Q: What makes this site chemically awkward for a nanobody? The target is the ABC transmembrane type-1 domain-containing protein from Rhodobacterales. Its site mixes greasy helix faces with threonines, asparagines and acids, beside a glycine-rich loop that offers few side chains to grip.

The target's sequence: MGALLPLFRILPPLLVFYGTLLTFANIVALRNTASIGGGIDASILTELRITYLTGLVQTFDGMFYYFALAALVTAANRYLEKEFG

The starting nanobody's sequence: QVQLQESGGGLVQAGGSLRLSCAASEHIDNILFVGWFRQAPGKEREFVAAIFWKSGNTYYADSVKGRFTISRDNAKRTQYLQMSSLKPEDTAVYYCAAKSVGFYHGGYYNNEYWGQGTQVTVSS

This is the structural model for those sequences.
Amino acid sequence: MGALLPLFRILPPLLVFYGTLLTFANIVALRNTASIGGGIDASILTELRITYLTGLVQTFDGMFYYFALAALVTAANRYLEKEFG
Amino acid sequence: QVQLQESGGGLVQAGGSLRLSCAASEHIDNILFVGWFRQAPGKEREFVAAIFWKSGNTYYADSVKGRFTISRDNAKRTQYLQMSSLKPEDTAVYYCAAKSVGFYHGGYYNNEYWGQGTQVTVSS
């Protein structure tokens, strides 16, 4: 049992890494939301700021999801080791 | 392969009107805004007008306020720029543009689409 779960042992750090990488990629892409308007009139900044802020909330929701999943897999790994290990 | 196609450009006398159309070849998910830019010979491309898709709010450059009106037809995947009281200074190639943003499999995407441009010439 213990040796047959190597994927479950490496999965939590992979989830944290992926969630972190995704978060950085999303923040970069969010900052580029106004890039078509490298020449867009300043009068639309309010609409762009709202879009940016809602995107940030969704980005951190996504990061939290992967971190929470990593924690659950970690807890499951500890339970399986205790019961079958 | 979303492509935007402008139409409705041409030659018009000062004080006249034109309506530009911009159609998408297929559906664009999660449009943030659509709009128009123009570029006169020897000048940088400048913003003309935009409409934010969800809110319906419209925005115009100061040089065209009160003369141009942007609108949309969601069912036809088409946006329009009604140009009135045209001046020789409005002579340019007009480009339609769309910005699409959203999340796909947790990743934020930020796509922009441009047309090829349509010439508008206003003679005095």

A: The binder has to bury oily surface without leaving polar groups unpaired. In the starting model, the binder's CDR2 reaches the target's Glu47 through Ser55, Asn57 and Tyr59, while Phe33 in CDR1 lies against Ile36. In CDR3, Phe103 covers Gly55, Gln58 and Thr59, and Tyr108 sits over Asn26, Ala29 and Leu30. Numbering simply counts along each chain, not by an antibody scheme. Every structure and ranking here is a structure prediction model's computed estimate of the interface, and no experiment has confirmed any of it.

Q: Start in CDR2, with Y59N. How does that variant compare with the starting design?

A: It ranks lower, so the starting design remains the running best. Tyr59 packs on the target's Ser43, Ile44 and Glu47 and hydrogen-bonds to Glu47. With Asn59 the model no longer places the interface reliably, so contacts cannot be compared. A likely reason is the loss of the aromatic ring, which asparagine cannot replace.

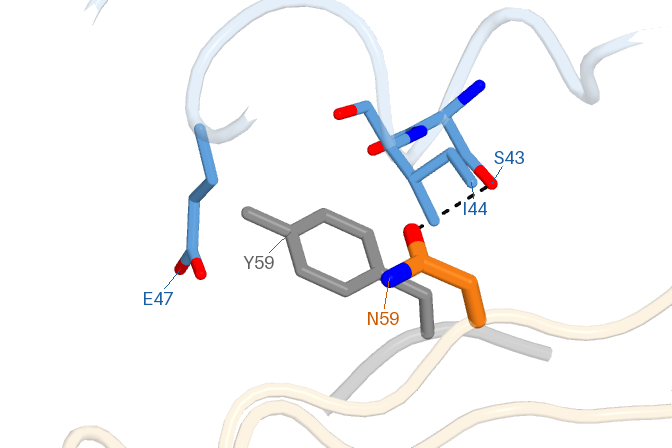
Close-up of Y59N, with the old side chain in gray, the new one in orange and the target's Ser43, Ile44 and Glu47 in blue. The close-ups each come from a single predicted structure, whose polar contacts are dashed; only those that persist from model to model count as bonds in the text.

Q: Next come two changes in CDR3, K99Y/Y109F. What do they do together?

A: This variant is a poorer predicted binder and is set aside. Lys99 packs on the target's Thr33, while Tyr109 has no lasting target contact. The new interface is again not placed with confidence, so the contacts give no explanation, and the pair cannot show which change matters.

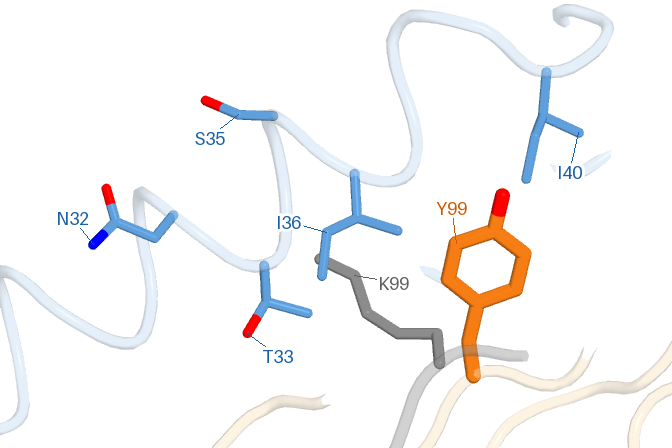
Close-up of K99Y near the target's Asn32, Thr33, Ser35, Ile36 and Ile40.

Q: What about G107V, also in CDR3?

A: It ranks higher and becomes the running best, so Val107 is carried forward. Both glycine and valine only graze the target's Leu22 and Asn26, so the listed contacts do not account for the gain. Valine does add a small greasy side chain near Leu22, which may help.

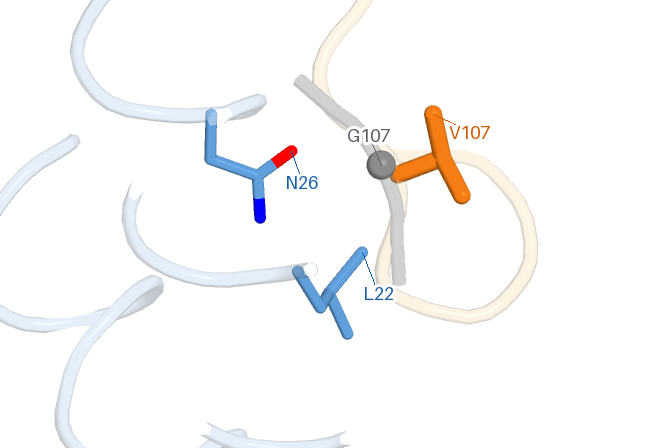
Close-up of G107V beside the target's Leu22 and Asn26.

Q: On that background, take S55Y in CDR2 with K99I in CDR3. Where does S55Y/K99I land?

A: It ranks level with the running best, which stays as it is. Tyr55 loses the hydrogen bond that Ser55 makes to the target's Glu47, while Ile99 keeps the packing on Ile36 that Lys99 has in this model. Elsewhere, the binder's Val101 gains contact with Thr33 and Phe33 loses Ile36. These gains and losses may offset each other, but the pair does not separate them.

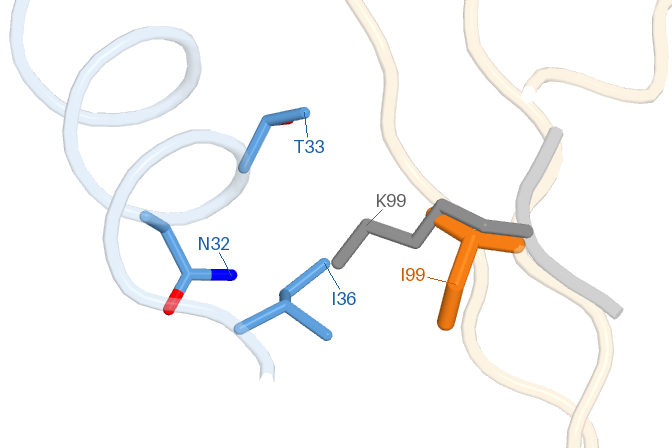
Close-up of K99I near the target's Asn32, Thr33 and Ile36.

Q: Now two lysines, F33K in CDR1 and Y59K in CDR2. Does F33K/Y59K change the ranking?

A: Yes, the pair is computed to be unfavorable and is not kept. Lys33 hydrogen-bonds to the backbone of the target's Ala34 and still packs on Ile36, but loses Phe33's contact with Leu48. Lys59 keeps only Ile44, giving up Ser43 and Glu47. Losing the tyrosine's ring is a plausible cost, though the two changes are not tested apart.

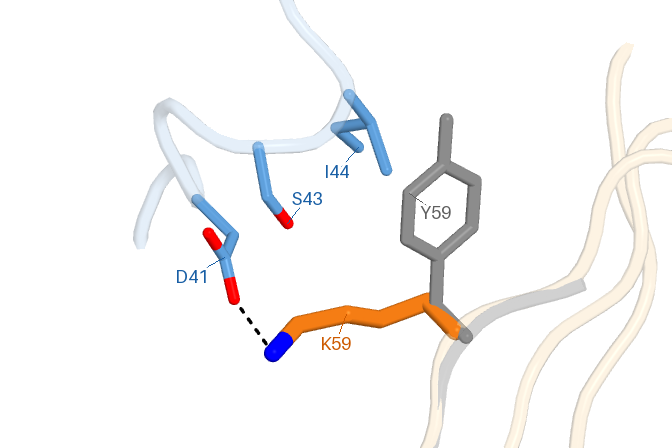
Close-up of Y59K near the target's Asp41, Ser43 and Ile44, with the old binder laid onto the new pose.

Q: F103L/Y108W alters two aromatic positions in CDR3. How does it fare?

A: It is expected to reduce affinity, and the running best stands. Leu103 touches only the target's Gln58, where Phe103 also covers Gly55 and Thr59. Trp108 keeps all of Tyr108's contacts, including the backbone hydrogen bond to Asn26, and adds Gly55. The thinner coverage by leucine may be the problem, but the pair leaves that open.

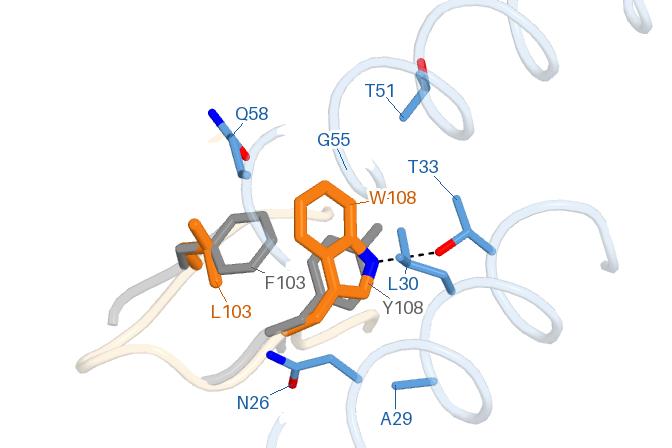
Close-up of F103L and Y108W, with the target's Asn26, Ala29, Leu30, Thr33, Thr51, Gly55 and Gln58.

Q: F33E/S55N puts an acid in CDR1 and an amide in CDR2. What is the result?

A: This variant ranks higher and becomes the running best, with both changes carried forward. Phe33 packs on the target's Ile36 and Leu48; Glu33 instead packs on Ser35 and Ile36 and hydrogen-bonds to Ile36's backbone. Asn55 keeps the hydrogen bond to Glu47. The pose also shifts: the binder's Phe47 now meets Gly37, and Tyr59 trades Ser43 and Glu47 for packing on Gly37 and a hydrogen bond to its backbone. A polar side chain that can pair with the loop's backbone may suit this spot, but the credit belongs to the pair.

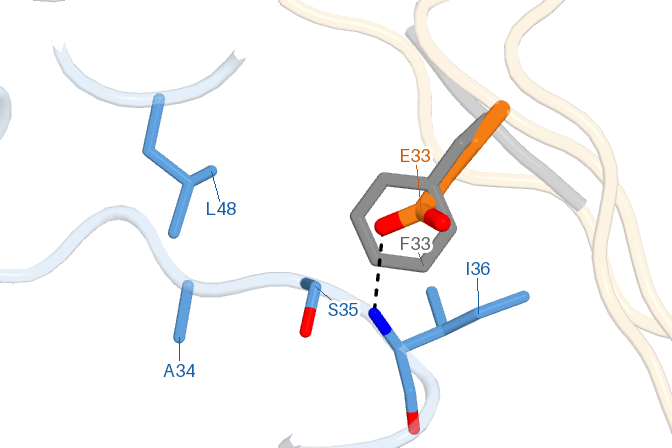
Close-up of F33E near the target's Ala34, Ser35, Ile36 and Leu48.

Q: With glutamate now at 33, what does E33V do on its own?

A: It ranks far lower, so Glu33 stays. Val33 has no lasting target contact, and the pose shifts: Phe47 and Tyr59 both lose the target's Gly37, while Leu32 gains Thr51, Phe37 gains Gly39 and Phe52 gains Leu48. Valine cannot make a side-chain hydrogen bond, which probably explains much of the drop. As a single change, this pins the loss on position 33.

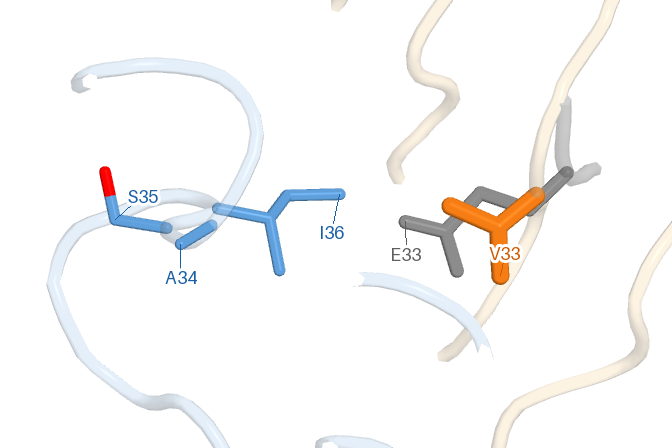
Close-up of E33V near the target's Ala34, Ser35 and Ile36.

Q: Asparagine is polar too. How does E33N/V101Y, which also alters CDR3, compare?

A: It is a far poorer predicted binder, and neither change is kept. Asn33 makes no lasting target contact, and neither does Tyr101, where Val101 at least grazes Thr33 and Thr51. Tyr59 swings back from Gly37 to Ser43 and Glu47, and Phe47 loses Gly37. Asparagine is shorter than glutamate and uncharged, which may be why polarity alone is not enough, but the second change clouds the comparison.

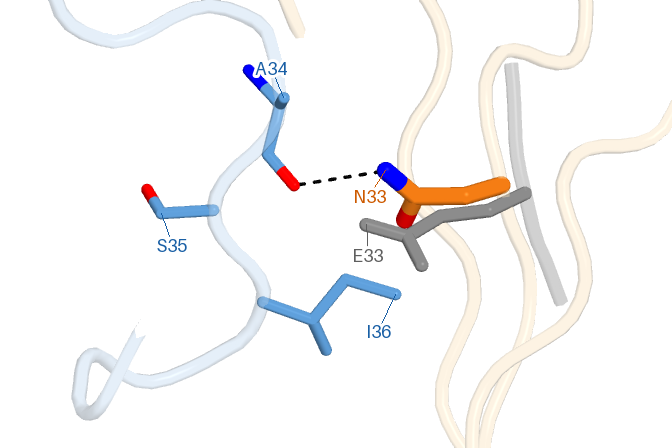
Close-up of E33N near the target's Ala34, Ser35 and Ile36.

Q: N55S/G106K returns serine to CDR2 and puts a lysine in CDR3. Where does it rank?

A: Higher, making it the new running best with both changes carried forward. Ser55 keeps the hydrogen bond to the target's Glu47. Gly106 offers only a backbone hydrogen bond to Asn26; Lys106 retains that, forms a salt bridge with Asp61 and packs on Gly62, Tyr65 and Tyr66. Asn57 also gains a hydrogen bond to Ser43. Opposite charges meeting at Asp61 offer a likely reason, though the two changes arrive together.

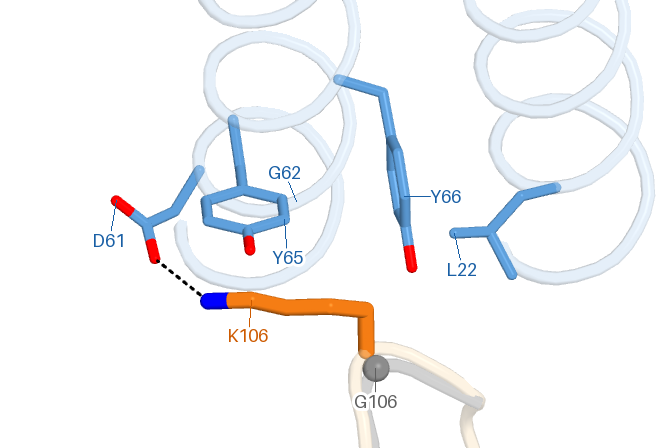
Close-up of G106K near the target's Leu22, Asp61, Gly62, Tyr65 and Tyr66.

Q: What follows from A50P/Y59I, both in CDR2?

A: The pair ranks lower and is dropped. Pro50 loses Ala50's packing on the target's Ile36. Ile59 keeps Ile44 and picks up Asp41, but loses Gly37 and the hydrogen bond to its backbone. Asn57 loses Ser43 as well, despite new contacts from Glu33, Phe37 and Glu112. Isoleucine has no polar group to replace the tyrosine's, a plausible part of the cost.

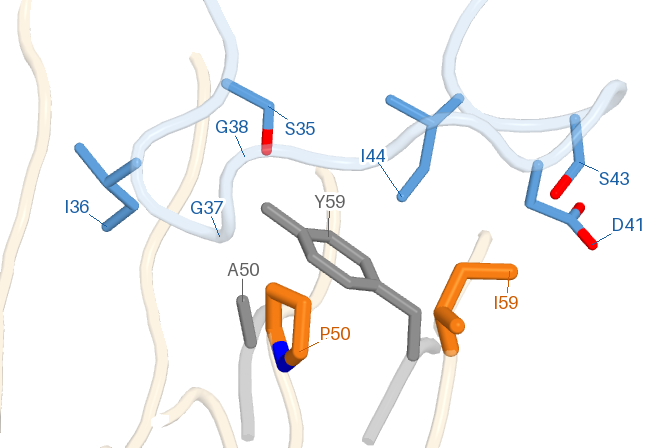
Close-up of A50P and Y59I, with the target's Ser35, Ile36, Gly37, Gly38, Asp41, Ser43 and Ile44.

Q: E33F/V107L restores the original phenylalanine in CDR1 and enlarges a CDR3 side chain. How does it do?

A: It is computed to be strongly unfavorable, far below the running best. Phe33 packs on the target's Ile36 but loses Ser35 and the hydrogen bond to Ile36's backbone. Leu107 still packs on Leu22, as Val107 does. The pose shifts, costing the contacts of Phe47 with Gly37, Ala50 with Ile36 and Asn57 with Ser43. The lost polar pairing at 33 is the likelier cause, but leucine's share is unknown.

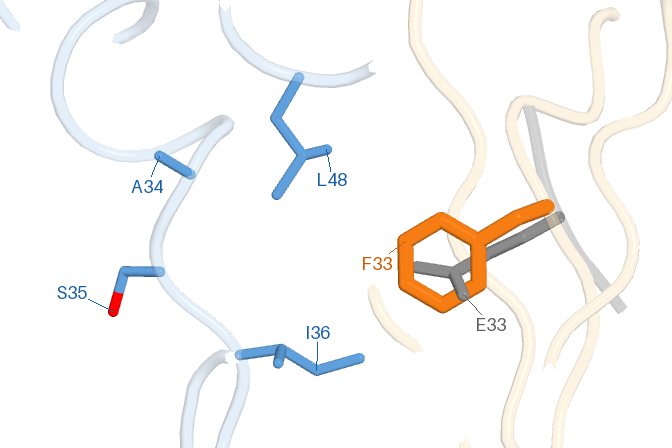
Close-up of E33F near the target's Ala34, Ser35, Ile36 and Leu48.

Q: And L32S/N57H, one change in CDR1 and one in CDR2?

A: The variant is expected to reduce affinity, so the running best holds. Ser32 loses even the light touch that Leu32 has on the target's Thr33 and Thr51. His57 merely brushes Ser43, Ile44 and Glu47, without Asn57's hydrogen bond to Ser43. Ala50 also loses Ile36, while Asn110 gains a hydrogen bond to Thr33. The missing bond at 57 may matter, but the pair does not isolate it.

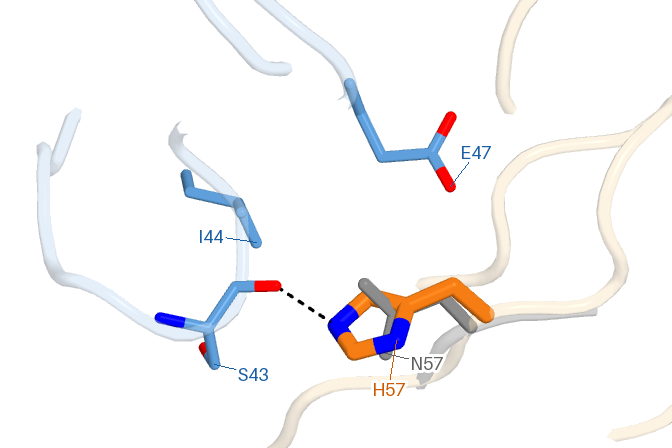
Close-up of N57H near the target's Ser43, Ile44 and Glu47.

Q: L32V/S55P touches the same two loops. What does the model say?

A: It is a poorer predicted binder, and nothing is carried forward. Val32 has no lasting contact, and Pro55 only skims the target's Glu47, without serine's hydrogen bond. Phe47 moves from Gly37 to Gly39 and Ile40, while Ala50 and Asn57 lose Ile36 and Ser43. Proline's side chain cannot hydrogen-bond, a likely contributor to the loss.

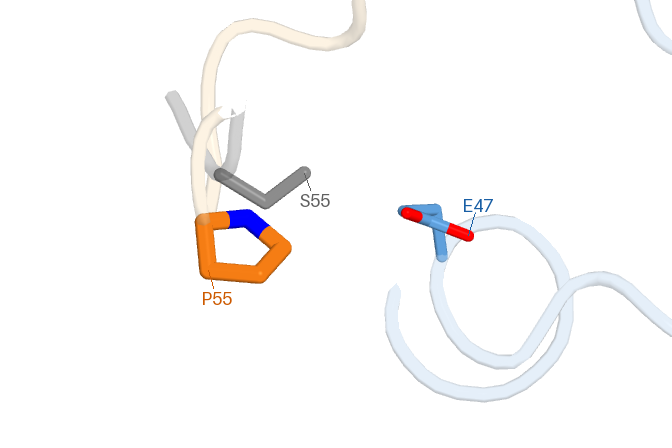
Close-up of S55P beside the target's Glu47.

Q: E33Y/K106G tries tyrosine in CDR1 and takes the CDR3 lysine back to glycine. Where does that leave the design?

A: Far lower in the ranking, so Glu33 and Lys106 both stay. Tyr33 packs on the target's Ile36 but loses Ser35 and the backbone hydrogen bond. Gly106 keeps its own backbone bond to Asn26 but gives up the salt bridge with Asp61 and the packing on Gly62, Tyr65 and Tyr66. The pose shifts as well. Losing a charge pair is a credible cost, but the drop cannot be divided between the two positions.

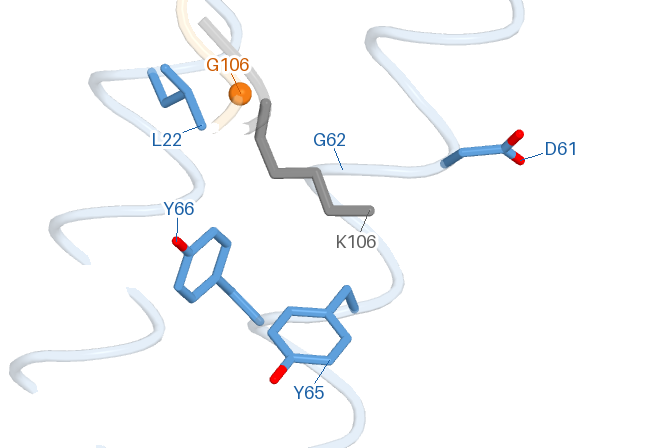
Close-up of K106G near the target's Leu22, Asp61, Gly62, Tyr65 and Tyr66.

Q: What does F103V do in CDR3, with nothing else changed?

A: It ranks lower, and Phe103 is retained. Val103 still packs on the target's Gly55 and Gln58 but loses Thr59. Val107 also loses Leu22 and Asn57 loses Ser43, while Val101 gains Thr33. Valine is smaller and lacks a ring, so it probably covers this patch less well.

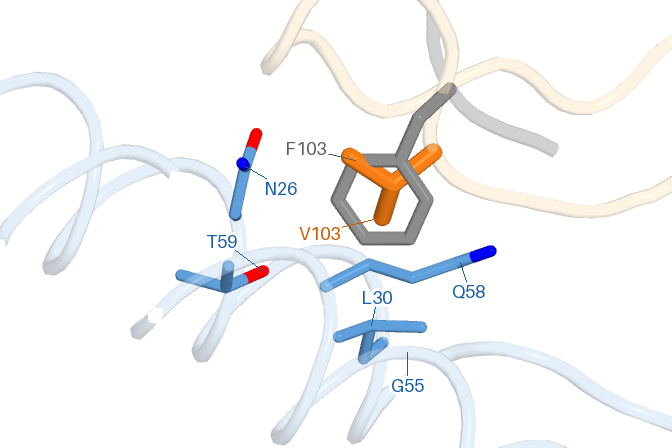
Close-up of F103V near the target's Asn26, Leu30, Gly55, Gln58 and Thr59.

Q: How about A97G/N110Y, also in CDR3?

A: This pair ranks far lower and is rejected. Gly97 grazes the target's Ile36 just as Ala97 does. Tyr110 lightly touches Ala29 and Thr33, where Asn110 touches Asn32 and Thr33, and Ala50 loses Ile36. Such small differences do not explain so large a drop, and neither change can be singled out.

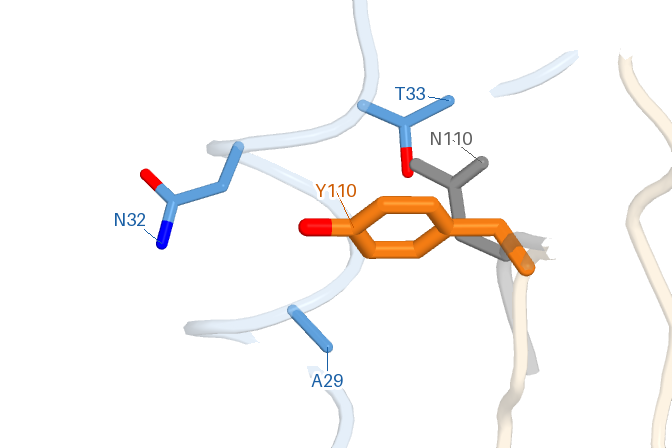
Close-up of N110Y near the target's Ala29, Asn32 and Thr33.

Q: Then F103L by itself?

A: It is computed to be unfavorable, and phenylalanine stays. Leu103 packs only on the target's Gln58, losing Gly55 and Thr59, although Leu32 gains Thr51. Leucine is greasy but not aromatic, so the flat ring seems to be what this patch favors.

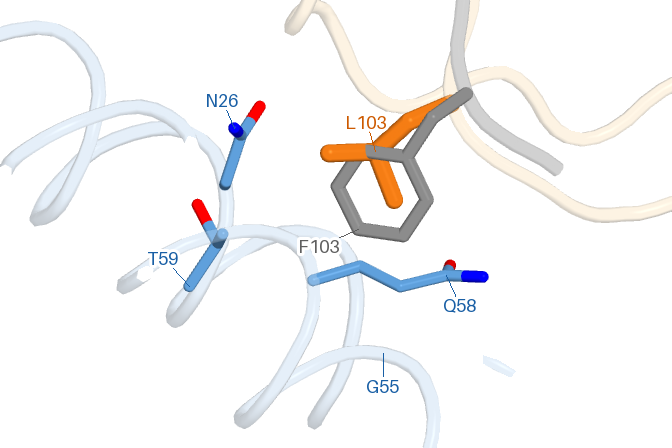
Close-up of F103L near the target's Asn26, Gly55, Gln58 and Thr59.

Q: N110Q/E112F alters two more CDR3 positions. What is its effect?

A: It ranks about even with the running best, which is left unchanged. Gln110 hydrogen-bonds to the target's Thr33 and to Ala29's backbone, and packs on Thr33, where Asn110 only grazes the surface. Phe112 packs on Ile36, which Glu112 barely meets. The added contacts bring no computed gain, and the contacts do not show why.

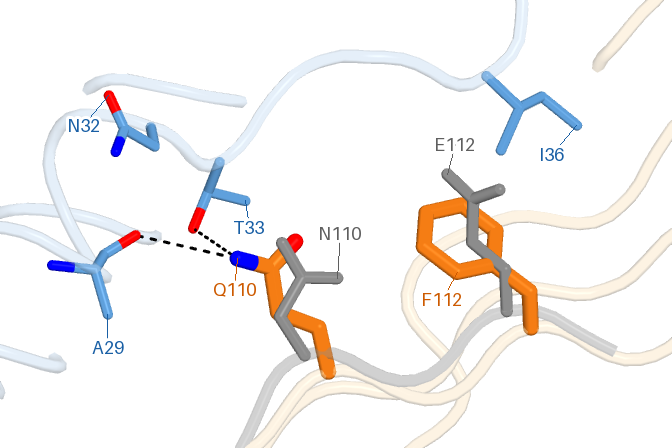
Close-up of N110Q and E112F, with the target's Ala29, Asn32, Thr33 and Ile36.

Q: Which design stands at the end?

A: The best is the variant reached with N55S/G106K. Relative to the start it carries F33E/G106K/G107V, with Ser55 back to the original residue. It ranks far higher than the starting design, and the model places its interface with confidence.

The final nanobody's sequence: QVQLQESGGGLVQAGGSLRLSCAASEHIDNILEVGWFRQAPGKEREFVAAIFWKSGNTYYADSVKGRFTISRDNAKRTQYLQMSSLKPEDTAVYYCAAKSVGFYHKVYYNNEYWGQGTQVTVSS

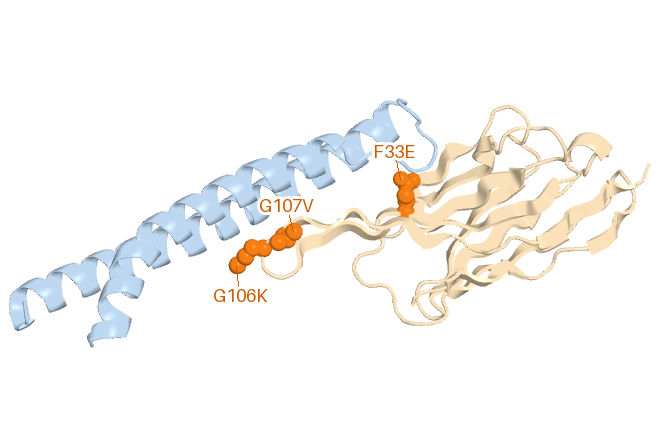
The whole final complex, with the target in pale blue, the binder in pale orange and the side chains that differ from the start as orange spheres.

Q: So what does this target want from a binder?

A: The predictions favor a polar, acidic side chain at binder position 33, where glutamate can pair with the backbone of the target's Ile36. Valine alone does far worse there, and phenylalanine, tyrosine and asparagine do so in pairs. At 103 they favor an aromatic ring over Gly55, Gln58 and Thr59; valine and leucine each rank lower alone. Tyrosine suits 59, combining a ring with a hydrogen bond: asparagine ranks lower alone, lysine and isoleucine in pairs.

Lysine at 106 looks well matched to the target's Asp61, but it is only ever tested alongside another change. Valine at 107 is favored over glycine, for reasons the contacts leave unclear. Tyr108 grips Asn26, Ala29 and Leu30, and whether tryptophan could replace it is unresolved.

In CDR2, small polar residues at 55 and 57 fit the target's Glu47 and Ser43, with less certainty: tyrosine at 55 costs nothing in one pair, while proline at 55 and histidine at 57 appear in pairs that rank lower. Position 99 seems to tolerate isoleucine, and 110 glutamine, again judged from pairs. What the predictions advise against is swapping the glutamate at 33 for a greasy residue, trimming the ring at 103, or counting on extra contacts alone to raise predicted affinity.